Nanobody design against a Hoyosellaceae thioesterase superfamily protein

Target sequence: MADTYKCQVEVRWGDSDMLGHVNNTKFIEYAQEARVRFIAENFGHAFTAGKAVVVRHLEADFERPLFTESGPVTVELEVLTIGTSSFTIRHRVFDNAGQRAGALTAVLVAFSTTSNSSRPLEPAEREGLEAYLVTEE

Starting nanobody, numbered sequentially along the chain: EVKLVESGGGLVQPGGSLRLSCAASGFTVSDFFMGWYRQTPGKQRDLVADISRSGSIKYGDSVKGRFTISRDNTKNTVYLQMNSLKPEDTAVYYCAAITPGLIMIAYWGQGTQVTVSS

Predicted starting complex, target first:
Amino acid sequence: MADTYKCQVEVRWGDSDMLGHVNNTKFIEYAQEARVRFIAENFGHAFTAGKAVVVRHLEADFERPLFTESGPVTVELEVLTIGTSSFTIRHRVFDNAGQRAGALTAVLVAFSTTSNSSRPLEPAEREGLEAYLVTEE
Amino acid sequence: EVKLVESGGGLVQPGGSLRLSCAASGFTVSDFFMGWYRQTPGKQRDLVADISRSGSIKYGDSVKGRFTISRDNTKNTVYLQMNSLKPEDTAVYYCAAITPGLIMIAYWGQGTQVTVSS
Repeated sequence: MADTYKCQVEVRWGDSDMLGHVNNTKFIEYAQEARVRFIAENFGHAFTAGKAVVVRHLEADFERPLFTESGPVTVELEVLTIGTSSFTIRHRVFDNAGQRAGALTAVLVAFSTTSNSSRPLEPAEREGLEAYLVTEE
Repeated sequence: EVKLVESGGGLVQPGGSLRLSCAASGFTVSDFFMGWYRQTPGKQRDLVADISRSGSIKYGDSVKGRFTISRDNTKNTVYLQMNSLKPEDTAVYYCAAITPGLIMIAYWGQGTQVTVSS
């Protein structure tokens, strides 16, 4: 059974306009914060100097407004696919009442800064992703 | 050049305290995702504590309530205060910094040994 990774992210007053409406671009930042933490936690032992992970593609759906008082938000992450050098993460953003406010899908690529090119996922990186892989098994 | 230097490890009795330091150069600690991770021989590194660029903090379940992560921008240093240490906390502790944004690069220190004798 695949796990869902959950991360709480604070909503800052500076994320909102004067009426308390969170700027939609902040959904991308909330997803990014959760994604960095996920990668650090699940890749850390294999994620060494000369290696990077790059977002190649990002799609976002803004489904409900968020407000300053909607925080902390919960970002849920699941892995949709794992390729040789790429993987896809689905992010779902929930307000503090548990309502989904948005969803984001990112395609990420393992990258080598030494060769300046994509690289195969390391076995430990793949294992970390597989724990959260949503499959029809 | 991004560099992380851990210090403050050592031998301590159960119930004791240690404070680890991660001195950073080549970047400002508040601009990066910063974390402490630990590894015992033959095992993967586990999350101990992290602090995001926005200031959000997460602790590993086994250290919650006993350890505190903090950062000091004037010294460009991240700390891990470890209280009520247990033999299970024995490990090499690593500091990591991860770039924010679309390109995620991790930088690691060389680690500092913490040993809690039973």

All structures and binding effects described here were predicted by computation, not measured in a laboratory.

Step 1. S54R, in CDR2, improved predicted binding and was kept. The serine had only hydrogen-bonded to target E33. The arginine formed salt bridges with target D15 and E29, bonded to the E10 backbone and lay against R12, Y30 and E33. Reaching these acidic residues apparently outweighed the nearby positive charge of target R12.

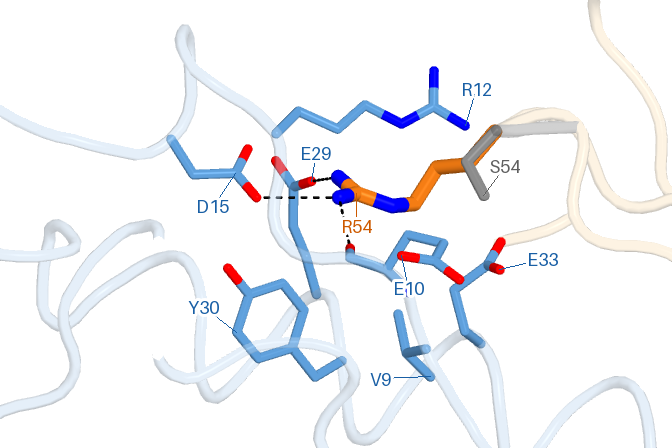
S54R beside target R12, D15, E29 and E33, with the old side chain gray, the new one orange and target residues blue. Each close-up shows one of several predicted models, with close polar atoms joined by dashes; the text counts only contacts that most of the models share.

Step 2. R54A and I57Q in CDR2, with A106V in CDR3, gave a poorer predicted binder and were dropped. A54 touched only target R12, while position 57 stayed peripheral and V106 preserved the contact with target F47. The lost salt bridges were the likeliest cause, although R54A was not tested alone.

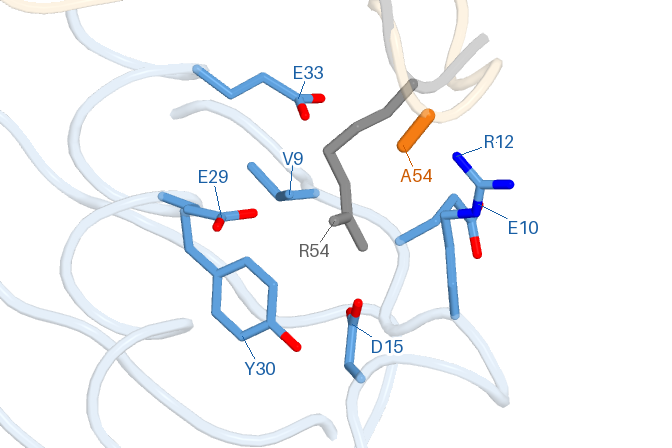
R54A with target R12, D15 and E29.

Step 3. L102Q, in CDR3, sharply reduced predicted binding and was discarded. The leucine had rested against target V55, and their backbones had shared a hydrogen bond. Glutamine lost both contacts and touched target V54 instead. The leucine side chain may therefore have held the loop in position to pair with this target strand.

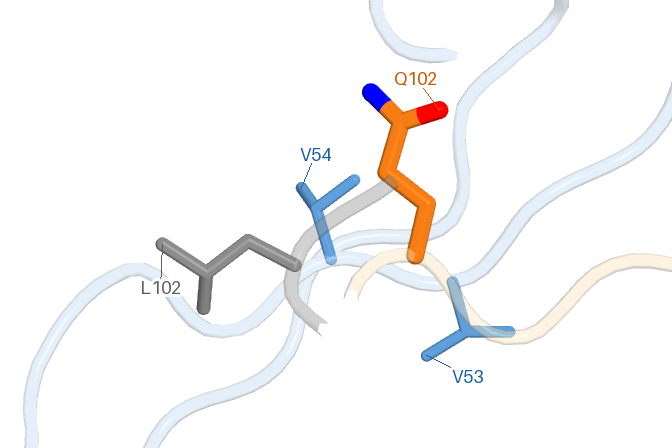
L102Q near target V53 and V54, with the old binder laid onto the new pose.

Step 4. P100S, in CDR3, left predicted binding essentially unchanged, and proline stayed. Serine made fuller contact with target Q32, and binder R54 gained a salt bridge to target E33, but binder F33 lost target A40. The rigidity of proline did not seem necessary here.

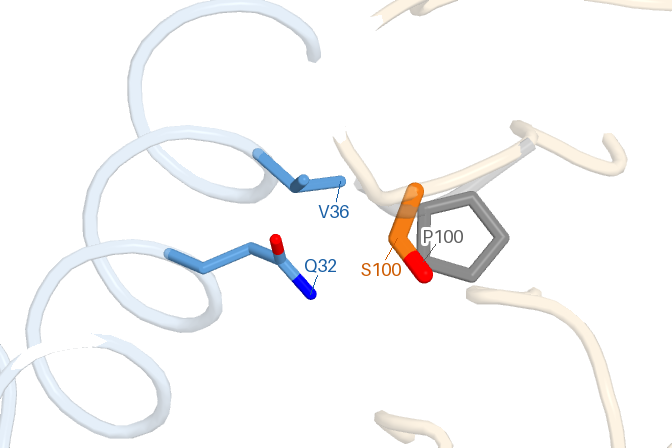
P100S beside target Q32 and V36.

Step 5. With R54K and K58G in CDR2 and I105Y in CDR3, the modelled interface deteriorated greatly, and none was kept. K54 retained both salt bridges but lost target E10, Y30 and E33. Glycine at 58 gave up a salt bridge to target E41 and a hydrogen bond to target Y5, while Y105 settled against target A52. The CDR2 losses offered a plausible explanation, but the three effects could not be separated.

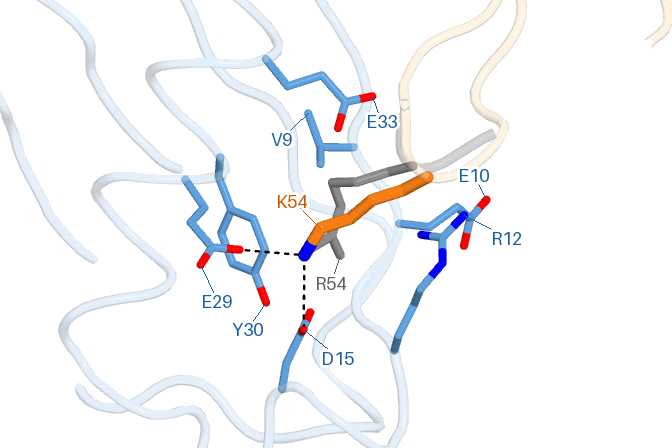
R54K among target E10, D15, E29 and Y30.

Step 6. F33Q, S56Y and M104L, one in each CDR, made a much poorer predicted binder and were rejected. Q33 lost target A40 and put a polar group where an aromatic ring had covered the target helix. Binder D50 also lost its salt bridge to target R37. Y56 gained contacts along target Q8 to E10, and L104 kept most of the methionine's partners, though not target F47. No single mutation could be blamed.

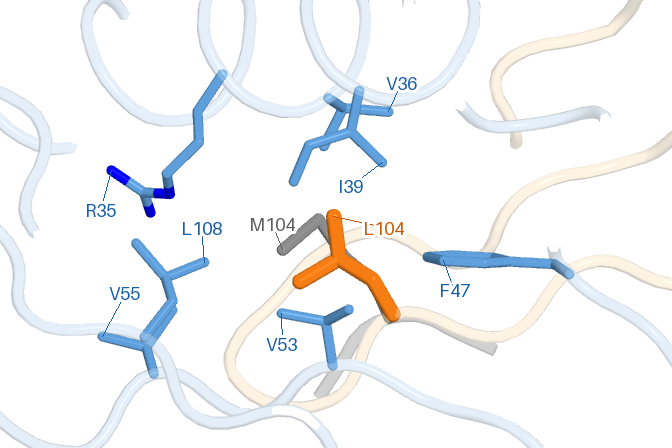
M104L with target V36, I39, F47 and V53.

Step 7. A106P, in CDR3, improved the modelled interface and joined S54R in the best design so far. Alanine had touched F47 in a target loop, and proline reached the neighbouring T48 as well. Its ring probably supplied extra nonpolar surface and may have steadied the end of CDR3.

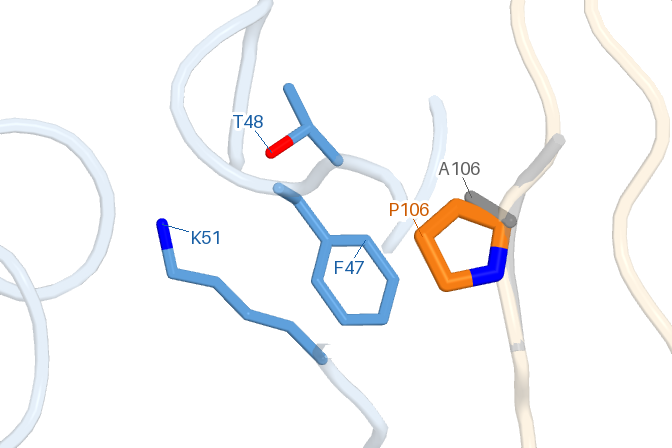
A106P beside target F47, T48 and K51.

Step 8. After I98Y in CDR3, predicted binding was about the same, so isoleucine remained. Tyrosine kept target A40 and exchanged target V36 for F47. The larger ring seemed to trade one hydrophobic contact for another of similar value.

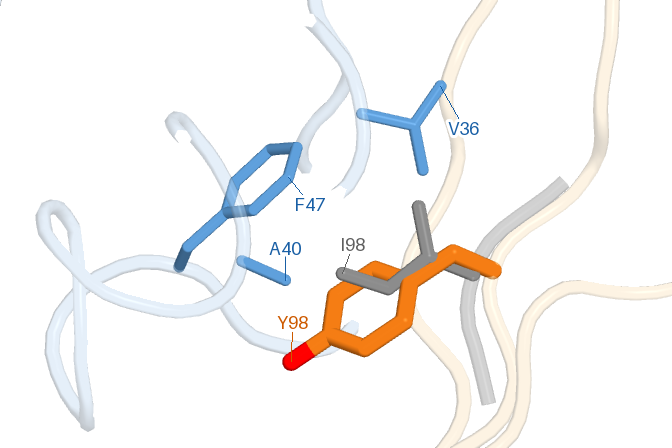
I98Y with target V36, A40 and F47.

Step 9. S56P, in CDR2, reduced predicted binding and was not retained. The serine side chain had hydrogen-bonded to target R37 and the target Q8 backbone. Proline touched Q8 and kept a bond from its own backbone to R37, but had no hydroxyl to offer. That loss, perhaps with some distortion of the loop, probably accounted for the decline.

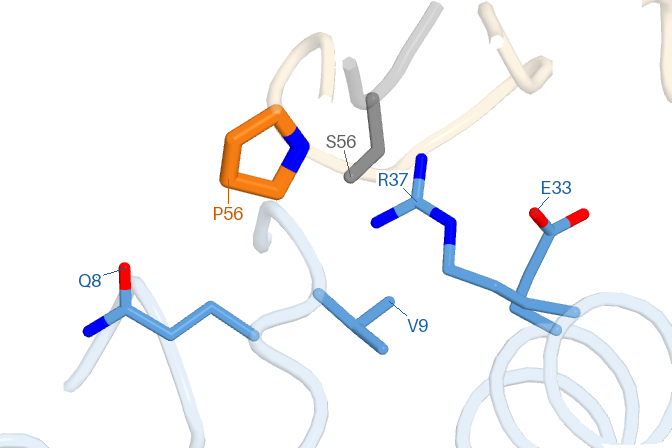
S56P near target Q8, V9 and R37.

Step 10. G55E, in CDR2, made no appreciable difference to predicted binding and was left out. Both residues only grazed target R12, and the added negative charge formed no salt bridge with it.

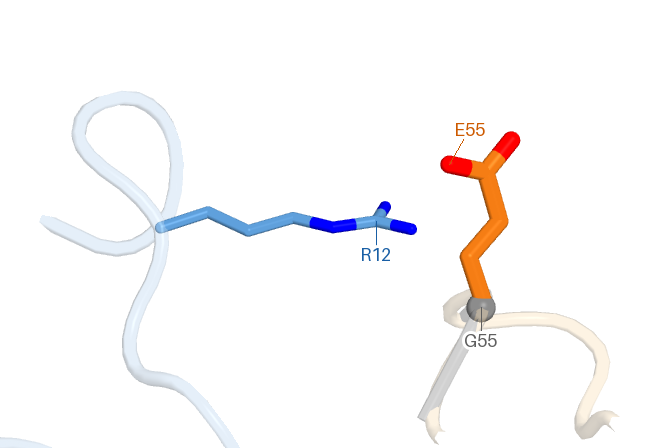
G55E beside target R12.

Step 11. F33K in CDR1, D50Q in CDR2 and P106Y in CDR3 greatly reduced predicted binding and were discarded. Previously, F33 had covered target V36, R37 and A40, D50 had paired with the charge of target R37, and P106 had met target F47 and T48. The variant could not be placed reliably on the target, so no new contacts were available to explain the result.

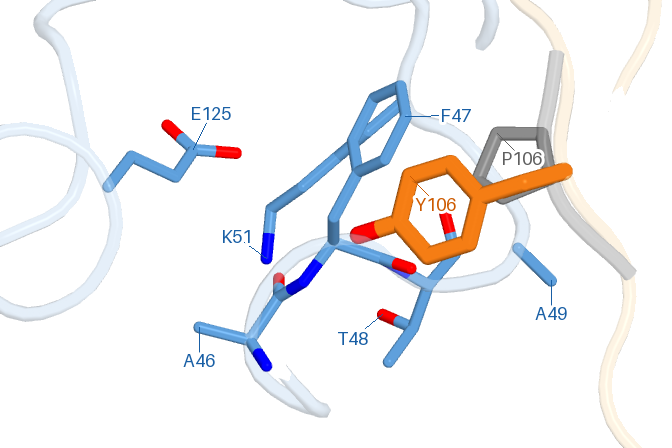
P106Y near target F47, T48 and K51, with the variant laid onto the earlier design's pose.

Step 12. D50Y in CDR2, with P100V and M104I in CDR3, produced a better predicted binder, which became the best design so far. Y50 gave up the salt bridge but lay against target R37 and E41, hydrogen-bonding to the latter, while binder S52 picked up a bond to R37. V100 covered Q32, E33 and V36 on the target helix. I104 kept target V36 and the backbone bond to V53, trading side-chain contacts with I39 and V53 for F47. Broader coverage of the helix may have driven the gain, but the mutations were tested only as a group.

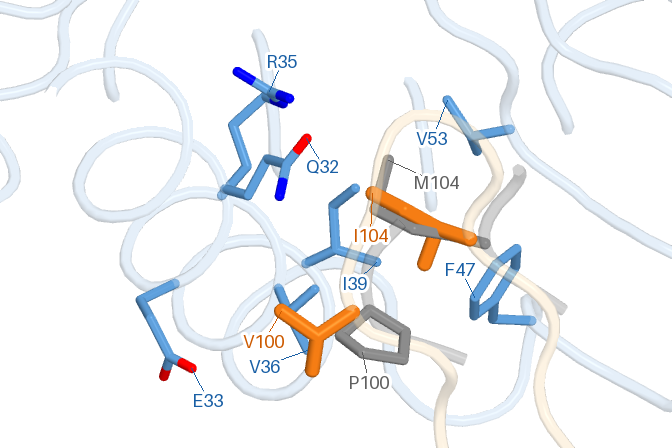
M104I and P100V with target Q32, E33, V36, F47 and V53.

Step 13. The reversion I104M left predicted binding about level, and isoleucine was retained. Methionine regained contact with target I39 and V53, while binder V100 lost target E33. Either hydrophobic residue appeared to serve, suggesting that the preceding gain came from D50Y, P100V or both.

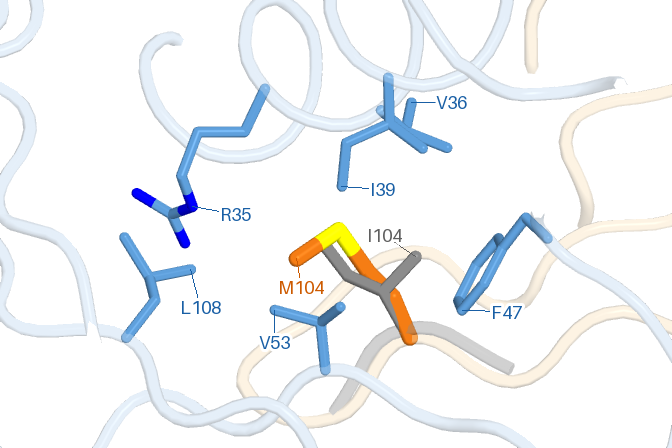
I104M among target V36, I39, F47 and V53.

Step 14. The modelled interface deteriorated severely with R54I, L102I and I104D, and all were dropped. I54 could not form the salt bridges to target D15 and E29. In CDR3, both backbone bonds to target V53 and V55 disappeared, and D104 left target V36 and F47 for A52. A charge probably suited that hydrophobic patch poorly, though any of the three mutations could have contributed.

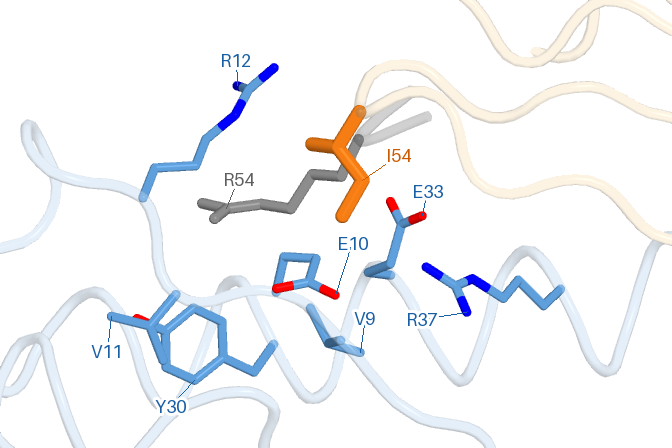
R54I with target R12, Y30 and E33.

Step 15. Y50F, I104E and I105R yielded a far poorer predicted binder and were not carried forward. F50 lacked the hydroxyl that had bonded to target E41. E104 kept the backbone bond to target V53 and gained a salt bridge with target R35, but lost V36 and F47. R105 touched target A52 and T113. The new contacts apparently did not repay the combined losses.

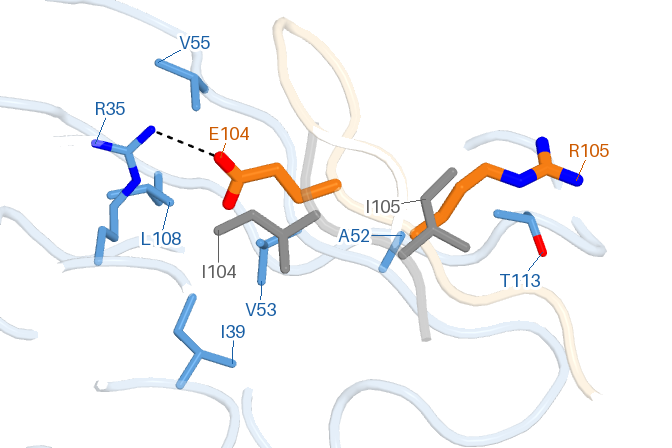
I104E and I105R near target R35, A52, V53 and T113.

Step 16. With G101S in CDR3, predicted binding was effectively unchanged, and glycine stayed. Both residues made only glancing contact with target Q32 and R35, so the hydroxyl seemed to have little to act on.

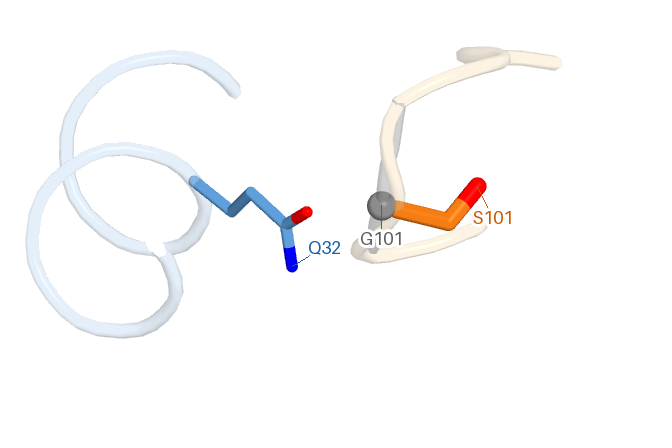
G101S beside target Q32.

The best design overall came from step 12 and carried D50Y, S54R, P100V, M104I and A106P. It was a far better predicted binder than the starting nanobody, and its interface was modelled with confidence.

Final sequence: EVKLVESGGGLVQPGGSLRLSCAASGFTVSDFFMGWYRQTPGKQRDLVAYISRRGSIKYGDSVKGRFTISRDNTKNTVYLQMNSLKPEDTAVYYCAAITVGLIIIPYWGQGTQVTVSS

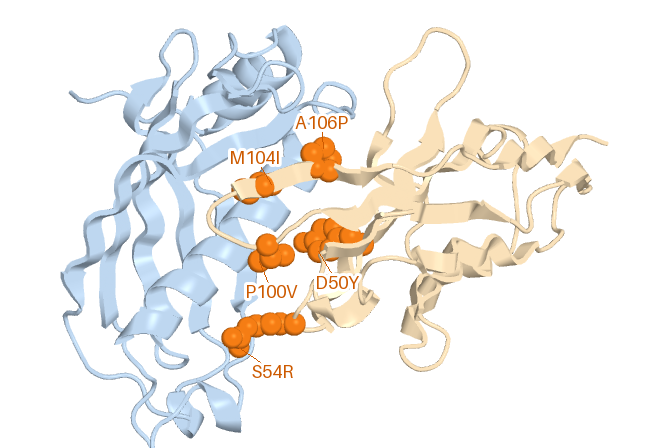
The whole final complex, with the target pale blue, the binder pale orange and side chains that differ from the start as orange spheres.

The predictions favored a binder that covered the target helix from Q32 to E41, reached the acidic pair D15 and E29, and paired with the strand at V53 and V55. The clearest support was for arginine at binder position 54, facing the acidic pair, and proline at 106, against target F47, since each improved predicted binding alone. Single substitutions also argued for keeping binder L102 at the strand and the hydrogen-bonding S56 near target R37.

At binder position 104, the predictions favored a hydrophobic side chain, with isoleucine and methionine about equal. The helix was covered by the binder's aromatic F33 and Y50 and aliphatic I98 and V100, with K58 pairing with target E41, although support for F33, Y50, K58 and V100 came only from combined mutations. The changes to avoid were L102Q and S56P and, less certainly, replacing R54 or placing an acidic residue at 104. Polar additions at the peripheral binder positions 55 and 101 brought no predicted benefit.